# Reshaping a minibinder against a bacterial GIY-YIG domain protein

The starting design is a 71-residue minibinder that lays its first strand alongside a strand of its target, a bacterial GIY-YIG domain-containing protein. Its first helix rests against a neighboring target helix. All structures and outcomes here are computed rather than measured, so real binding may differ.

Target sequence: MYYVYILKSKKDNKLYTGSTNDLRRRFKEHNTGKVTSTKYRVPFELIYYEAYKAEKDARDREHNLKLRANALSQLKRRIKISLNN

Starting design: QPVRAMLREAAENPRIAIVGIPDPRHGGFYAALADDLRALARRAARRGRVPDEELRREVLRISERHAREFQ

Folding the sequences together gives this model.
Amino acid sequence: MYYVYILKSKKDNKLYTGSTNDLRRRFKEHNTGKVTSTKYRVPFELIYYEAYKAEKDARDREHNLKLRANALSQLKRRIKISLNN
Amino acid sequence: QPVRAMLREAAENPRIAIVGIPDPRHGGFYAALADDLRALARRAARRGRVPDEELRREVLRISERHAREFQ
Repeated sequence: MYYVYILKSKKDNKLYTGSTNDLRRRFKEHNTGKVTSTKYRVPFELIYYEAYKAEKDARDREHNLKLRANALSQLKRRIKISLNN
Repeated sequence: QPVRAMLREAAENPRIAIVGIPDPRHGGFYAALADDLRALARRAARRGRVPDEELRREVLRISERHAREFQ
């Protein structure tokens, strides 16, 4: 399985979007400061994920969420209760 | 509602296999097979209006079944 995930920083309340083939390992790496791009934003909360059988589908989804504002905005609207809690 | 978000994501992207989202009311994280969510959405649509609490109970059942199969 290939995962696309969204983290929320408890420090700055902003989101991070990523993809991985091992969600448990990657989430732990973020929260132990092992990821350069997020090490100053720890700790993180996992607030959403999707899994795909095909790696390409996960990479395409991650790309769209990072670069297409309407894709991320739609997802944020749908999960806003989780973001506000 | 978190459960309606799960249904919408599964319905709008047929390549999704699993959807995971937190549910603060149950103190946990729901993870369910997208095909099961799609089947639930089709049943709910045939019934017309289904209350949020009934949908939540159905998604909880799906999530518990998924957890037993992938432990």

Binder A17, I18 and G20 pair through their backbones with target A51 and Y49. Binder E9 and E12 form salt bridges with target R78, and binder R15 forms one with target D57. Each design below makes swaps in the template, meaning the best binder so far.

## 1. F29L

Binder F29, on the second strand, rests against target L46 and Y49. What does leucine do here?

Prediction: The design scores below the template and cannot be placed reliably on the target. Leucine may be a poor substitute for a broad, flat ring.

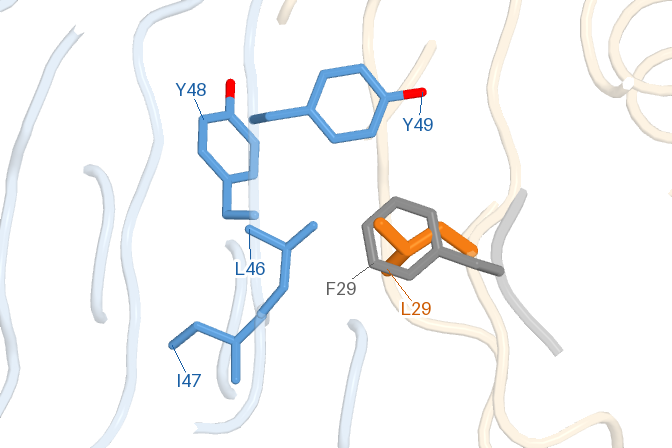
F29L near target L46 and Y49, with the old side chain gray, the new one orange and target residues blue. Each close-up shows one of several predicted models, with close polar atoms joined by dashes; the text goes by what most predictions agree on, which may be fewer bonds.

## 2. A31L

Binder A31, also on the second strand, only grazes target Y49. How does a larger hydrophobic side chain fare?

Prediction: The swap is predicted to be damaging. No dependable binding arrangement emerges, so crowding near target Y49 is only a possible explanation.

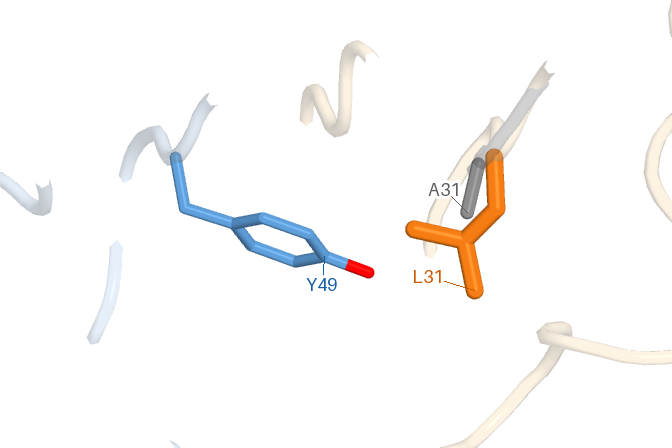
A31L beside target Y49.

## 3. E9W and I18W

Binder E9, on the first helix, touches target Y48 and L75 and forms salt bridges with target R61 and R78. Binder I18 lies against target Y49 and A51. What if both become tryptophan?

Prediction: A weaker binder is expected, and its position is uncertain. The bulky rings may not fit, though either swap could be responsible.

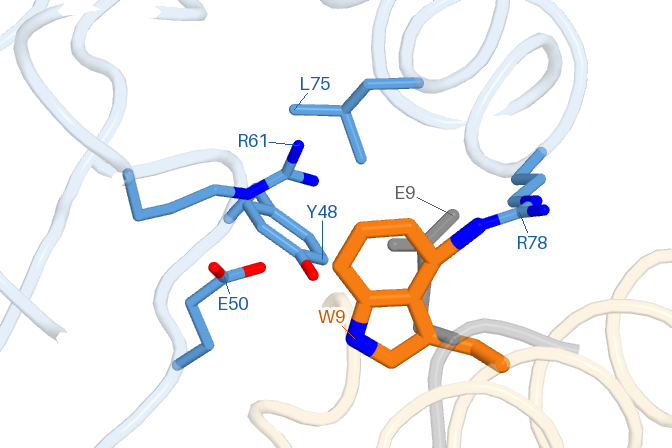
E9W among target Y48, E50, R61, L75 and R78.

## 4. P2K, P24W and F29V

Binder P2, on the first helix, meets target I81, while loop residue P24 meets target N85 and F29 covers target L46 and Y49. What follows from replacing all three?

Prediction: The calculation disfavors the design and finds no convincing placement. Losing the ring at 29 or the rigidity of the prolines could each contribute.

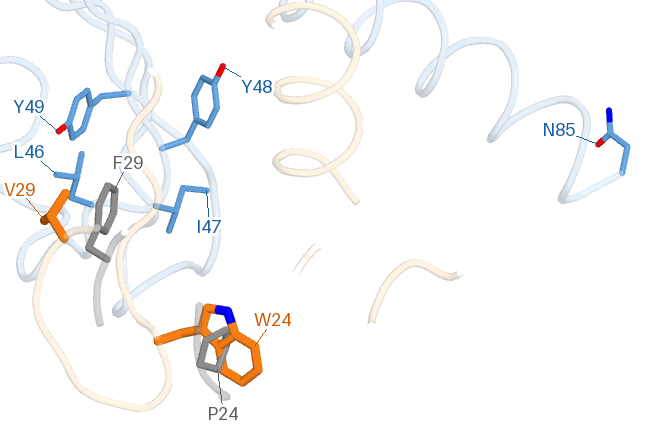
F29V and P24W with target L46, Y49 and N85.

## 5. E9Q

Binder E9 pairs with the positive target residues R61 and R78 and sits near the negative target E50. What happens with glutamine, similar in shape but neutral?

Prediction: The design is predicted to bind far more tightly and becomes the template. Q9 hydrogen-bonds to target Y48, E50 and R78. An amide both donates and accepts hydrogen bonds, so it probably turns repulsion from target E50 into an attraction that outweighs the lost salt bridges.

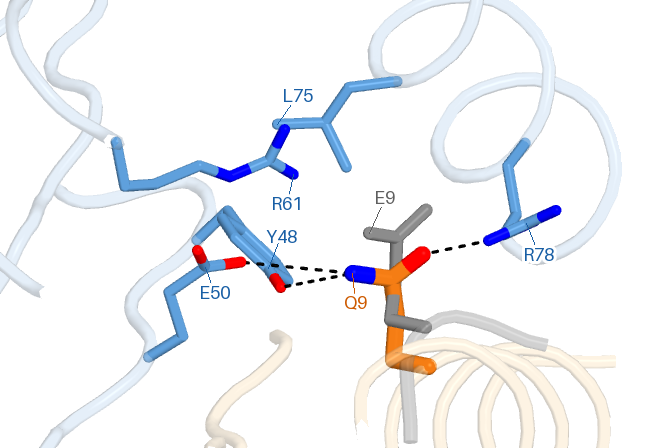
E9Q among target Y48, E50, R61 and R78.

## 6. Q9D and F29W

Binder Q9 hydrogen-bonds to target Y48, E50 and R78, and F29 contacts target L46 and Y49. How do a short acid and a larger ring compare?

Prediction: This design scores far below the template, with no trustworthy model of the complex. Aspartate plausibly restores the repulsion from target E50 while shortening the reach, but tryptophan may also cost something.

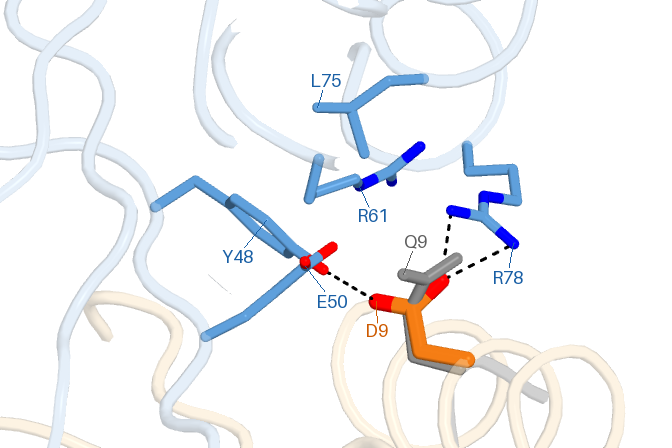
Q9D near target Y48, E50 and R78.

## 7. P2K, P24L and A31Y

In this template, binder P2 touches target S82, P24 touches target L83, and A31 skims target Y49. What do larger side chains bring?

Prediction: A much weaker binder is expected, and its placement is unresolved. Both P2K and added bulk at 31 appear in earlier disfavored designs, but no single cause is isolated here.

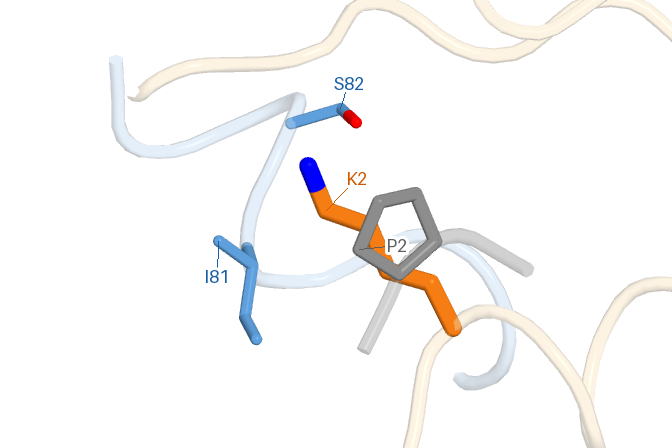
P2K beside target I81 and S82.

## 8. Q1Y and I18S

The binder's terminal Q1 brushes target I81, S82 and N85, while I18 on the first strand rests on target M1 and A51. What is the effect of tyrosine and serine?

Prediction: The design is predicted to bind more weakly. Y1 settles against target N85. S18 keeps the backbone hydrogen bond to target A51 but loses the side-chain packing, suggesting that hydrophobic cover adds to strand pairing.

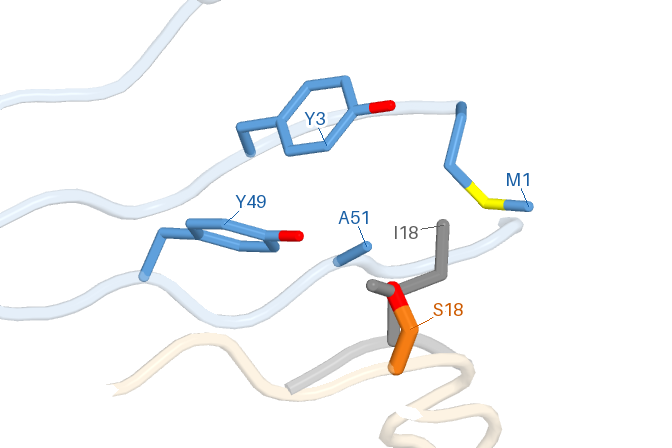
I18S with target M1, Y3, Y49 and A51.

## 9. P22Y, H26F and D36E

Binder P22, on the first strand, leans on target I47. Neither H26 in a binder loop nor D36 on the second helix makes lasting contact. How does this combination fare?

Prediction: It scores far above the template, and all three swaps are carried forward. Y22 still lies against target I47, now pairs with its backbone, touches target N85 and makes a backbone hydrogen bond to target S82. Unlike proline, tyrosine has a backbone NH, which probably lets the strand pairing extend. F26 and E36 gain no lasting contact, though indirect contributions remain possible.

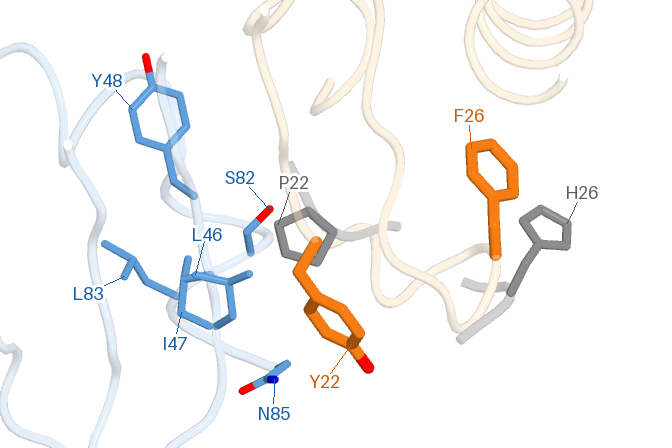
P22Y and H26F with target I47, S82 and N85.

## 10. Q9E, P24Q and F29T

Binder Q9 bonds to target Y48, E50 and R78, P24 touches target I81 and N85, and F29 covers target L46 and Y49. What if all three become more polar?

Prediction: The swaps are predicted to be very damaging. E9 trades the hydrogen-bond network for a salt bridge with target R61, Q24 bonds to target E45, and T29 loses its hold. The new polar contacts apparently cannot replace those given up.

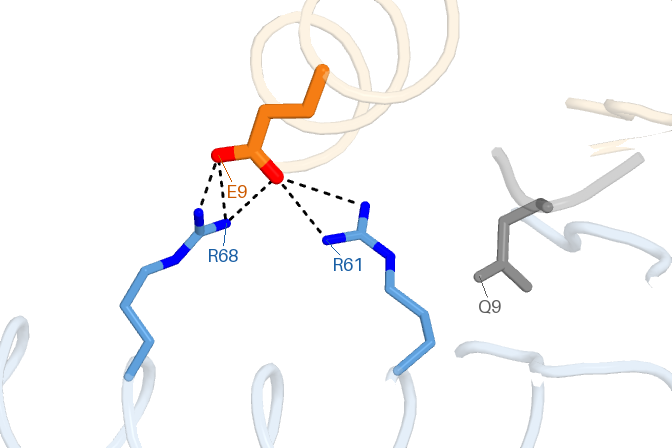
Q9E with target R61 and R68, the old binder overlaid on the new pose.

## 11. V19M and F70Y

Binder V19, on the first strand, lightly contacts target Y48 and Y49. F70, on the third helix, nestles against target L23, L46 and Y49. What do a longer chain and an added hydroxyl do?

Prediction: The calculation strongly disfavors the pair. M19 now presses on target Y48 while binder Q9 ceases to, and Y70 has no persistent contact. Methionine may compete with Q9 for space, or the hydroxyl may suit the hydrophobic patch poorly.

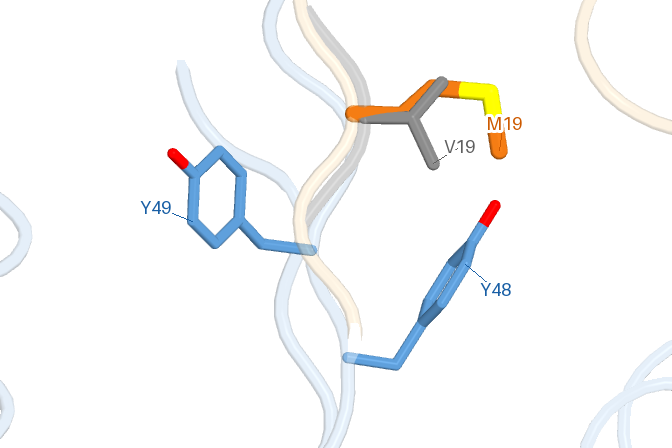
V19M beside target Y48 and Y49.

## 12. Q1D and H66F

Binder Q1 grazes target I81, and H66 on the third helix has no regular target partner. How do aspartate and phenylalanine compare?

Prediction: The design is expected to be a stronger binder and becomes the template. D1 just reaches target R78 and I81, F66 skims target Y49, and binder R25 gains contact with target I81. Attraction between D1 and target R78 might help, but these light contacts do not clearly explain the gain.

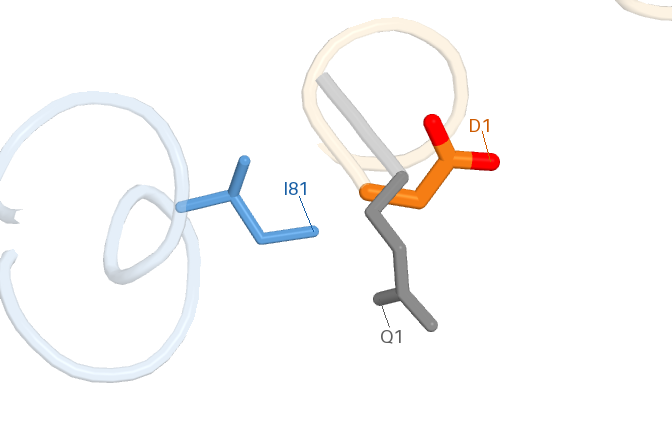
Q1D near target I81.

## 13. Q9E, E12D and Y22P

Binder Q9 bonds to target Y48, E50 and R78, E12 forms a salt bridge with target R78, and Y22 pairs with target I47. What if positions 9 and 22 revert while the acid at 12 shortens?

Prediction: The design is predicted to bind far more weakly, with no reliable docking. The reversions remove the amide at 9 and the backbone NH at 22, both plausible causes.

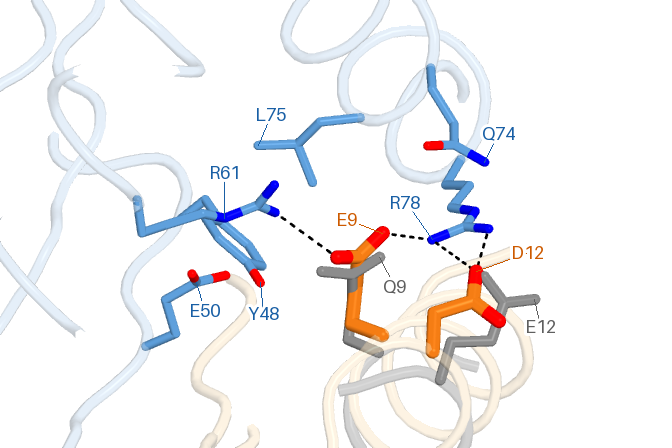
Q9E and E12D with target Y48, E50, Q74 and R78.

## 14. A17Y, V19R and G20T

On the binder's first strand, A17 touches target M1 and K53 and pairs with target A51. V19 brushes target Y48 and Y49, and G20 pairs with target Y49. What happens when all three grow?

Prediction: The design scores far below the template, and its binding position is unclear. Larger side chains may hold the backbones apart, though the swaps cannot be judged separately.

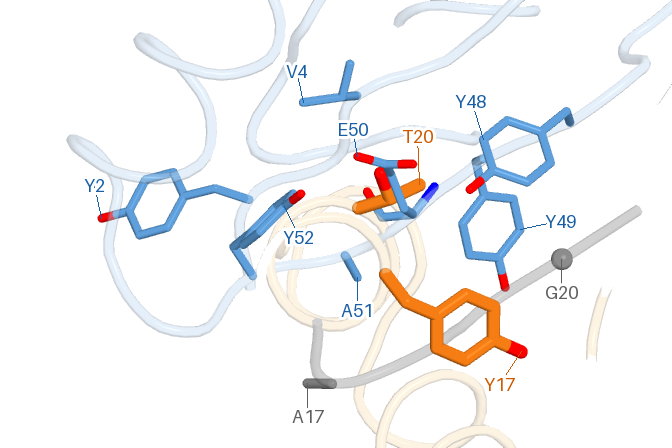
A17Y and G20T with target Y49, A51 and Y52, the variant overlaid on the earlier design's pose.

## 15. E12D

Binder E12, on the first helix, forms a salt bridge with target R78. What does shortening it do on its own?

Prediction: The swap is predicted to be tolerated, scoring about level with the template, which is retained. D12 keeps the salt bridge, so either acid seems to reach. This points to the reversions as the likelier trouble in design 13.

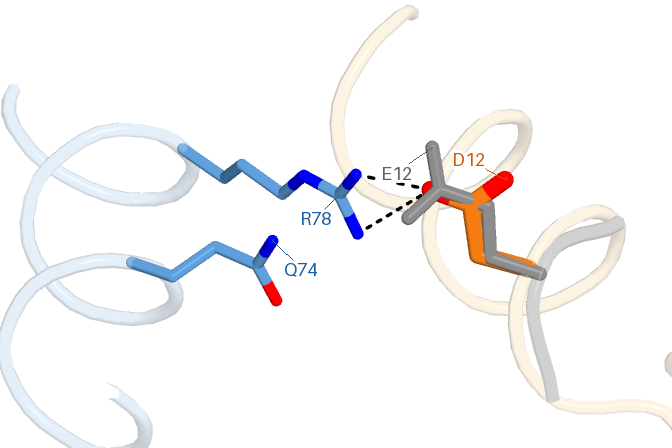
E12D beside target Q74 and R78.

## 16. Q9E, I18K and D23A

Binder Q9 bonds to target Y48, E50 and R78. On the first strand, I18 covers target M1, Y49 and A51, and D23 grazes target S82. What does redistributing charge do?

Prediction: A weaker binder is expected. E9 forms a salt bridge with target R78 but again sits near target E50. K18 keeps its backbone pairing yet packs only against target Y49, and A23 has no lasting contact. Repulsion and lost packing probably outweigh a new salt bridge from binder E69 to target R24.

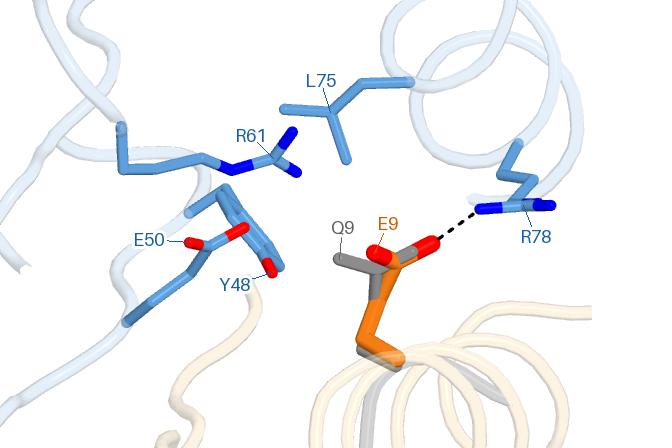
Q9E among target Y48, E50, L75 and R78.

## What the target wants from a binder

The best overall is design 12, which carries Q1D, E9Q, P22Y, H26F, D36E and H66F. It is predicted to bind far more tightly than the starting design, with a confidently modelled interface.

Final design: DPVRAMLRQAAENPRIAIVGIYDPRFGGFYAALADELRALARRAARRGRVPDEELRREVLRISERFAREFQ

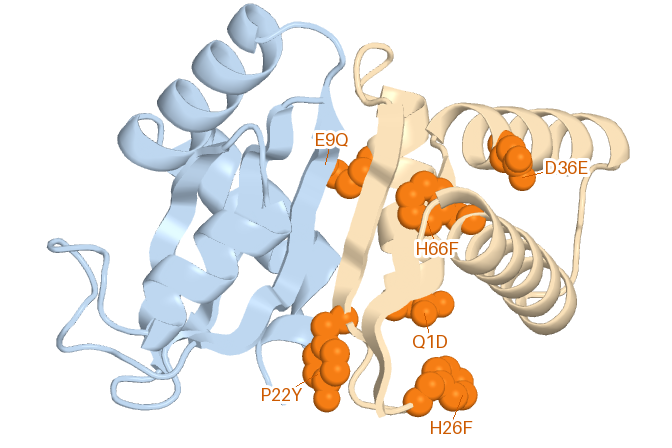
The final complex, with the target pale blue, the binder pale orange and side chains that differ from the start as orange spheres.

The predictions favor a binder strand whose positions 17, 18, 20 and 22 pair with target A51, Y49 and I47. They lean toward small residues at 17 and 20, valine at 19, a hydrophobic side chain at 18 and a residue with a backbone NH, such as tyrosine, at 22, although these preferences all come from combined swaps. Binder I21 adds packing against target Y48, I79 and S82.

On the first helix, the clearest preference is neutral glutamine at 9, amid the mixed charges of target E50 and R78. Either acid serves at 12. On the second strand, phenylalanine is favored at 29, over target L46 and Y49, and alanine at 31.

The calculations disfavor designs with an acid at 9, proline at 22, added bulk at 31 or across 17, 19 and 20, or any of the tested replacements for I18 and F29.